# Mutating a nanobody against a bacterial PadR protein

The target was a bacterial transcription regulator PadR N-terminal domain-containing protein: MGQRDDQNANLIRGNTELLVLGVLRDGPAYGYSIAREIERRAQGVISLKQGSIYPLLYALEEDGLVSSEWSTPVRGERPRRMYRITESGLADLERRLDLFIRFSNAVRHVVPPLEEGS

The starting binder was a 126-residue nanobody (VHH): QVQLQESGGGLVQAGGSLRLSCAASGSNFRIGFGGWYRQAPGKEREFVAGIALDGRTFYADSVKGRFTISRDNAKNTVYLQMNSLKPEDTAVYYCAVEAMIFATSPGEENEVYDYWGQGTQVTVSS

Predicted structure:
């Protein structure tokens, strides 16, 4: 019901935040680049709306997992925020990744691949 | 979705002042970064001034000290006060904002998009 829907939404958001932290682990980036990098690394399996990345970044920054600073603008261009993972963000990323891997392994034990007969 | 309406442009003598307004309309949204841009005939569009949600302001070097950007969040409006105008300021001025569109259903995500106004002409006569 509504409680189950809320839990599912939190799980989806948590997994997307994991991907954002993963991109930022490799270096600072502008928000628009993070969404594209996620899709590129996922080889089209994961699609993320460009507009959806910013609310996630705001939430991660509020939680102290990323930080940002305004860029020095190139002449004629607006300033933009560059995001960077924090030490707390790195620790949180490791925790999330470990949990995801453990869950994935548990699923494979419960529902193992079918073997071909000999 | 969000629509922007610019106003306040027109013809003014050099040394004069104009105040541009950019009113955003729509439902379930909040303006993040708000900005003003301008494009003179035959030139590329350039950033003029911007204001972040937290109130931090940014200005192109060519307008620092003469232009002041501000915002009124209750009215969803961004303003550009232009003082000591020069003929070189003649251009079409465009408002552009980042707007967060709040999700209205469980399971949907908030989204942020850029929205642009249609432009307003500012002409500064010598």
């Amino acid at each position: 019901m509504g409680q189950r829907d809320d839990q599912n939404a939190n799980l989806i958001r948590g997994n997307t935040e994991l991907l954002v932290l993963g991109v930022l682990r490799d270096g600072p980036a502008y928000g628009y680049s993070i969404a594209r990098e996620i899709e590129r690394r996922a080889q089209g399996v994961i699609s993320l709306k460009q507009g959806s990345i910013y609310p996630l970044l705001y939430a991660l920054e509020e939680d102290g997992l990323v930080s940002s600073e305004w860029s020095t603008p190139v002449r004629g261009e607006r300033p933009r925020r560059m995001y960077r993972i924090t030490e707390s963000g790195l620790a949180d990323l490791e925790r999330r990744l470990d949990l995801f891997i453990r869950f994935s392994n548990a699923v494979r034990h419960v529902v193992p691949p079918l073997e071909e007969g000999s | 979705q969000v629509q922007l309406q610019e106003s306040g442009g027109g013809l003014v003598q050099a040394g004069g002042s104009l105040r541009l307004s950019c009113a955003a309309s729509g439902s379930n949204f909040r303006i993040g970064f708000g900005g003003w841009y301008r494009q003179a005939p035959g030139k590329e569009r350039e950033f003029v001034a911007g204001i972040a949600l937290d109130g931090r302001t940014f200005y192109a070097d060519s307008v620092k000290g003469r232009f002041t950007i501000s915002r009124d969040n209750a009215k969803n409006t961004v303003y550009l006060q232009m003082n000591s105008l020069k003929p070189e300021d003649t251009a079409v001025y465009y408002c552009a904002v980042e707007a967060m569109i709040f999700a209205t259903s469980p399971g949907e995500e908030n989204e942020v998009y850029d929205y642009w106004g249609q432009g307003t002409q500012v002409t500064v006569s010598s």

The site had two parts. Target Trp70, in a strand, and the Gly76–Pro79 loop met the nanobody's CDR1, CDR2, framework and CDR3 residue Glu98. Target Lys49 and the helical Gly51, Tyr54, Pro55 and Tyr58 faced the rest of CDR3. Numbering is sequential along each chain, with no antibody scheme applied, and all mutations were in the binder. The structures were modeled, so every effect on binding is a prediction, not a measurement.

## Target Trp70 and the neighboring loop

The first candidate combined p.Phe33Trp in CDR1 with p.Arg56Gln in CDR2, and it came out behind the starting design in the prediction. Trp33 lay against target Trp70, Arg78 and Pro79, just as phenylalanine had, while Gln56 only grazed the Trp70 that arginine had rested on. The larger ring found no new partner, though this pair alone could not show which mutation was responsible.

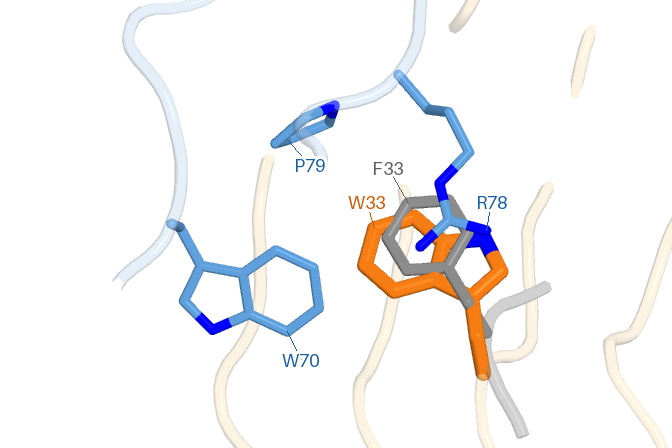
The p.Phe33Trp mutation beside target Trp70, Arg78 and Pro79, with the old side chain gray, the new one orange and target residues blue. In every panel, a dashed line is a polar contact in that particular model; the discussion ignores those that don't recur across predictions.

## CDR3 at the helix and target Arg78

With p.Asn110Thr in CDR3, the prediction put the candidate behind. Threonine still touched target Pro55, but binder Met100 lost its own contact with that proline. The branched side chain may have shifted how the loop sat on the helix.

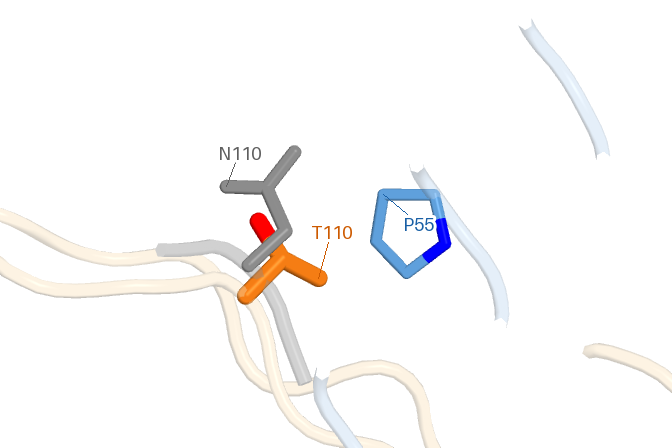
The p.Asn110Thr mutation next to target Pro55.

At the same position, p.Asn110Asp also came out behind. Aspartate kept the contact with target Pro55, and binder Pro106 gained one with target Asp5. These contacts did not explain the decline, although a negative charge may be a poor match for a nonpolar proline ring.

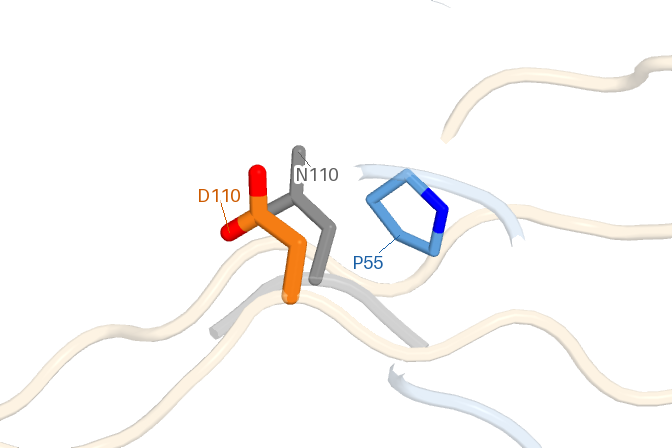
The p.Asn110Asp mutation next to target Pro55.

Pairing p.Glu98Asp with p.Met100Trp left the next candidate far behind in the prediction. Glu98 had formed a salt bridge with target Arg78, and Met100 had lain across target Pro55 and Tyr58. The mutant could not be placed reliably on the target. A rigid indole might not fit where flexible methionine did, but the two mutations were not separated.

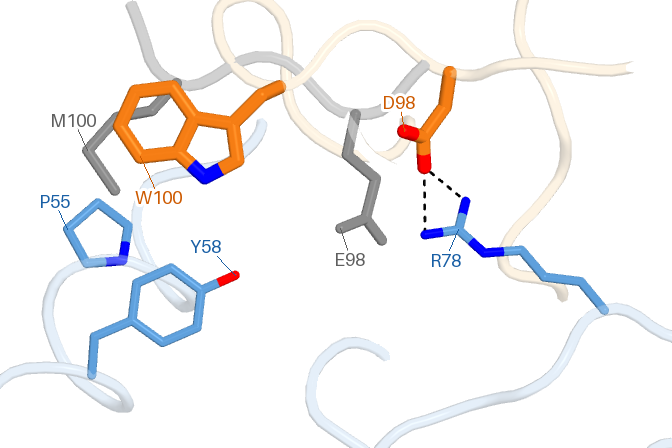
The p.Glu98Asp and p.Met100Trp mutations with target Pro55, Tyr58 and Arg78.

## CDR2 and the contacts on either side

The single CDR2 mutation p.Phe58Leu came out far behind. Binder Phe58 had spanned target Trp70 and Pro79, and with leucine there the binding mode became uncertain. Since leucine is also hydrophobic, the likely requirement was a flat aromatic face, which suits both tryptophan and proline rings.

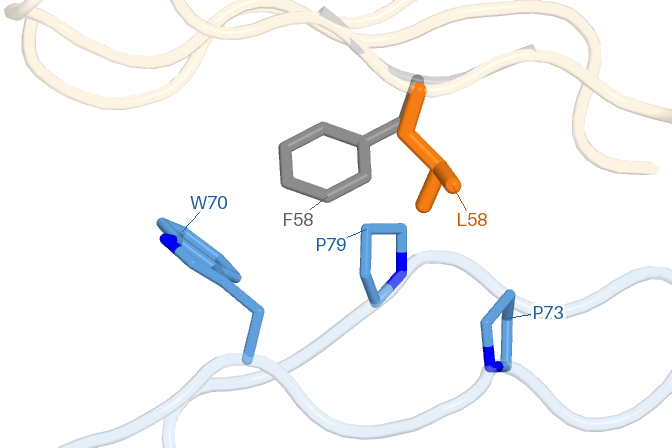
The p.Phe58Leu variant laid onto the earlier design's pose, with target Trp70, Pro73 and Pro79.

On its own, p.Arg56Gln came out about level with the starting design. Glutamine replaced arginine's packing against target Trp70 with a hydrogen bond to the same residue. The positive charge therefore seemed dispensable, which pointed to Trp33 as the likelier problem in the first candidate.

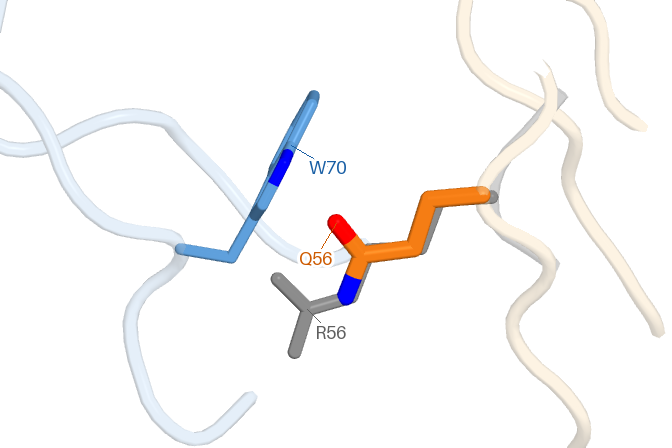
The p.Arg56Gln mutation beside target Trp70.

A candidate carrying p.Phe33Gly and the CDR3 mutation p.Tyr113Ser fell far behind in the prediction. It removed the ring that touched target Trp70, Arg78 and Pro79, along with the one resting on target Gly51, and no dependable complex emerged. Glycine probably left a hollow at position 33, though serine's share of the loss was unknown.

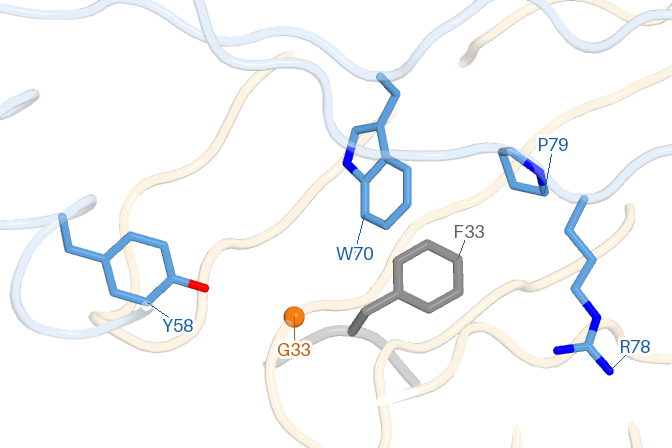
The p.Phe33Gly mutation with target Tyr58, Trp70, Arg78 and Pro79.

Together, p.Phe58Lys and p.Val112Asn also came out far behind. Lysine put a flexible, charged chain where a ring had met target Trp70 and Pro79. In CDR3, Val112 had touched target Tyr54 and Pro55 and made a backbone-to-backbone hydrogen bond with Gly51. The mutant's placement was unresolved, and either polar substitution could have spoiled a nonpolar contact.

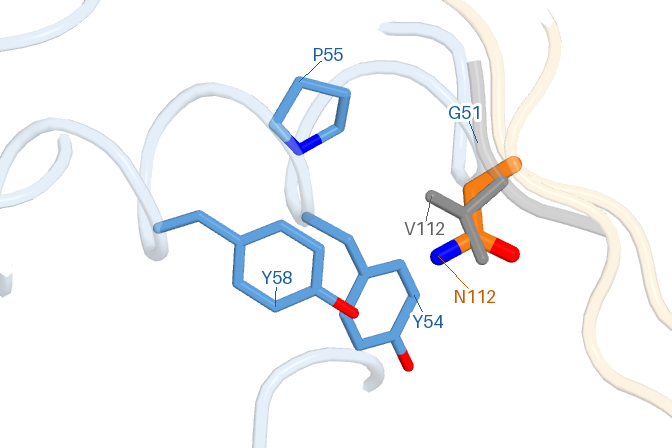
The p.Val112Asn variant laid onto the earlier design's pose, with target Gly51, Tyr54, Pro55 and Tyr58.

The prediction placed p.Arg56Tyr far behind. Arginine had leaned on target Trp70, whereas tyrosine made no lasting contact with the target. Given that glutamine was tolerated, this position may need a flexible side chain, but the lost contact hardly explained so large a drop.

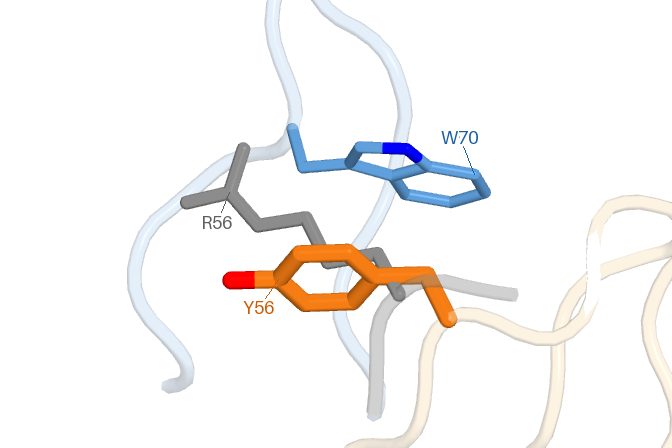
The p.Arg56Tyr mutation near target Trp70.

## The two ends of CDR3

Introducing p.Glu98Trp and p.Asn110Phe produced a candidate that came out far behind. The acid that paired with target Arg78 was gone, and a bulky ring replaced the small amide beside target Pro55. With no trustworthy arrangement of the complex, lost charge pairing and crowding both remained plausible causes.

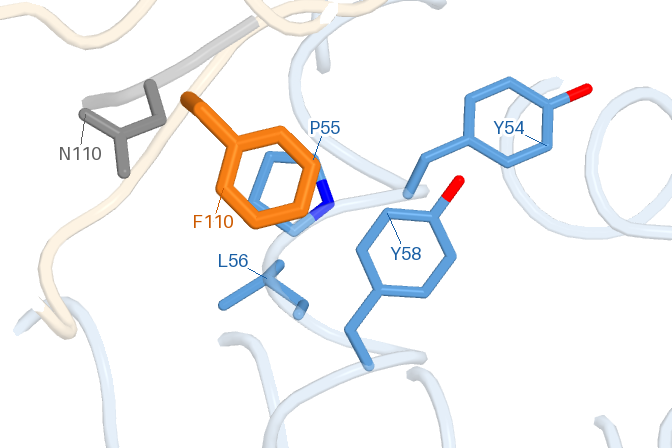
The p.Asn110Phe variant laid onto the earlier design's pose, with target Tyr54, Pro55, Leu56 and Tyr58.

Near the end of CDR3, p.Asp114Glu came out ahead in the prediction and became the best design so far. Aspartate had made no consistent target contact, but glutamate, longer by one methylene, formed a salt bridge with target Arg78. That extra reach apparently outweighed the loss of the contacts that binder Met100 and Asn110 had made with target Pro55.

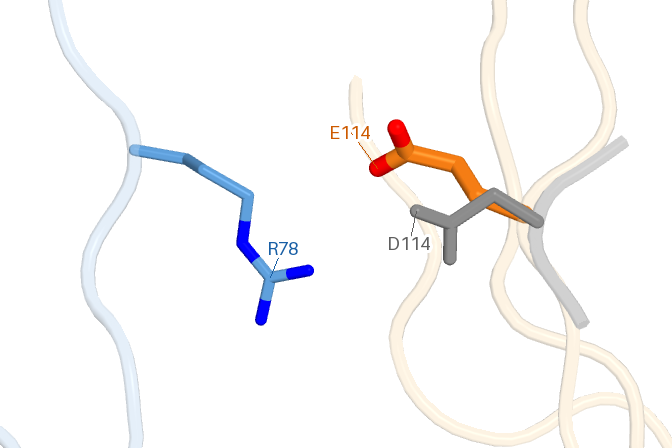
The p.Asp114Glu mutation with target Arg78.

## CDR1 and CDR2 around target Trp70

Built on the Glu114 design, p.Phe33Tyr with p.Phe58Leu landed far behind it. Both phenylalanines had contacted target Trp70 and Pro79, with Phe33 also meeting Arg78, and the mutant had no well-defined position on the target. Leu58 alone had already caused a similar fall, so this said little about tyrosine at 33.

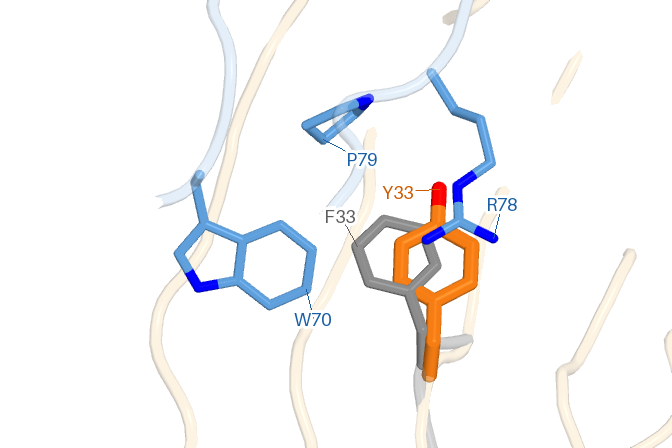
The p.Phe33Tyr variant laid onto the earlier design's pose, with target Trp70, Arg78 and Pro79.

When p.Gly32Asp in CDR1 was combined with p.Arg56Gln, the candidate came out ahead, and both mutations were carried forward. Neither glycine nor aspartate at 32 held a target contact in this comparison, and Gln56 only brushed target Trp70. Elsewhere, binder Glu98 added a salt bridge with target Arg80, Asn110 returned to target Pro55, and Glu114 lost its bridge to Arg78. The gain looked indirect, perhaps because a more negative binder suited the arginine-rich loop. Gln56 had been neutral in the starting design, but Asp32 was never tested alone.

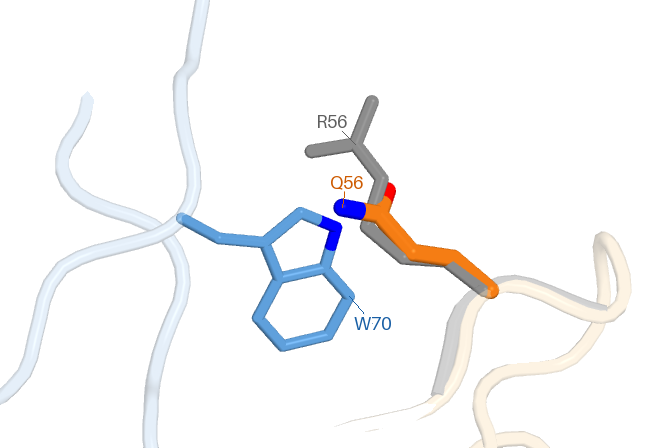
The p.Arg56Gln mutation beside target Trp70, with the old binder laid onto the new pose.

## Around target Arg78 and Gly51

Adding p.Glu98Asp and p.Tyr113Leu moved the next candidate ahead in the prediction, making it the best design so far. Asp98 kept the salt bridge with target Arg78 but not Arg80, and Leu113 gave up tyrosine's contact with target Gly51. Binder Glu111 gained target Ser52, while Val112 lost Pro55. These contacts did not clearly explain the gain, and neither mutation could be credited alone. Asp98's presence here did suggest that Trp100 was the main trouble in the earlier pairing.

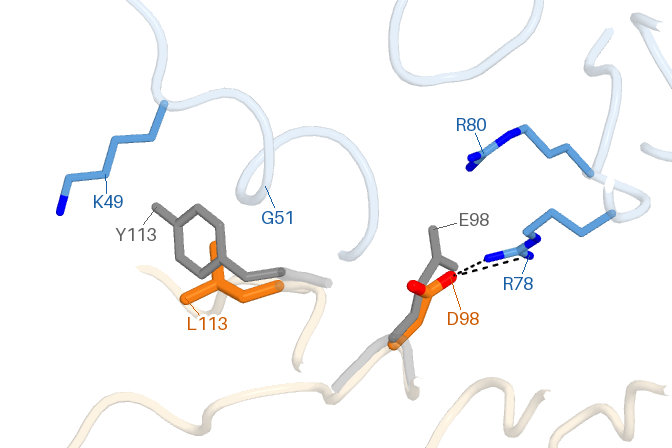
The p.Glu98Asp and p.Tyr113Leu mutations with target Lys49, Gly51, Arg78 and Arg80.

Against that design, p.Phe33Ser came out far behind. Serine retained none of phenylalanine's contacts with target Trp70, Arg78 and Pro79, and the return of binder Glu114's salt bridge to Arg78 did not compensate. A small polar side chain evidently could not fill the space among those residues.

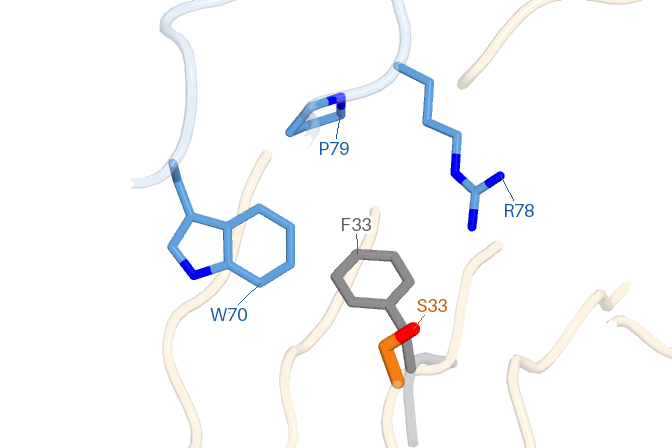
The p.Phe33Ser mutation with target Trp70, Arg78 and Pro79.

## The resulting interface

The best design overall carried p.Gly32Asp, p.Arg56Gln, p.Glu98Asp, p.Tyr113Leu and p.Asp114Glu: QVQLQESGGGLVQAGGSLRLSCAASGSNFRIDFGGWYRQAPGKEREFVAGIALDGQTFYADSVKGRFTISRDNAKNTVYLQMNSLKPEDTAVYYCAVDAMIFATSPGEENEVLEYWGQGTQVTVSS

It came out far ahead of the start in the prediction, with a confidently modeled interface. In that final model, binder Asp32 formed a hydrogen bond with target Tyr58 and binder Pro106 touched target Met1.

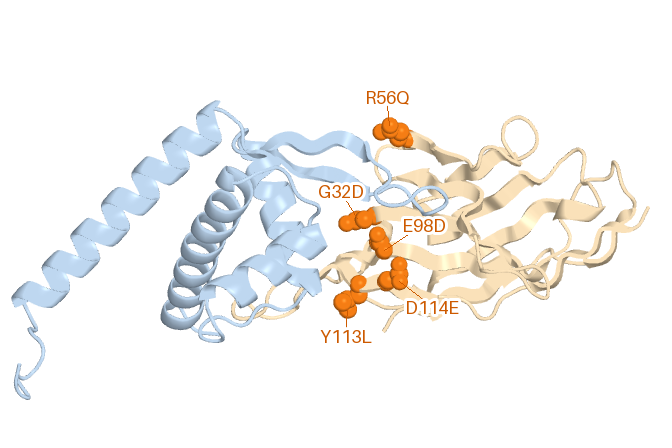
The whole final complex, with the target pale blue, the binder pale orange and side chains that differ from the start shown as orange spheres.

## What this target wants

The predictions favored phenylalanine at binder positions 33 and 58, against target Trp70 and Pro79, with binder Phe47 along the loop and Ala52 beside Trp70. They also favored acidic side chains near the target's basic residues. Aspartate or glutamate at 98 paired with Arg78, and Glu111 paired with Lys49. Glutamate was preferred to aspartate at 114, although its salt bridge came and went.

At the helix, the favored design kept Met100 on target Pro55 and Tyr58, Asn110 on Pro55, and Val112 against Tyr54 with its backbone bonded to Gly51. Position 56 accepted arginine or glutamine, and 113 did not need an aromatic ring.

The clearest things to avoid, according to the predictions, were serine at 33, leucine at 58, tyrosine at 56, and threonine or aspartate at 110. Tryptophan or glycine at 33, bulky aromatics at 98, 100 or 110, and polar replacements at 58 or 112 also looked unfavorable, but were tested only alongside other mutations.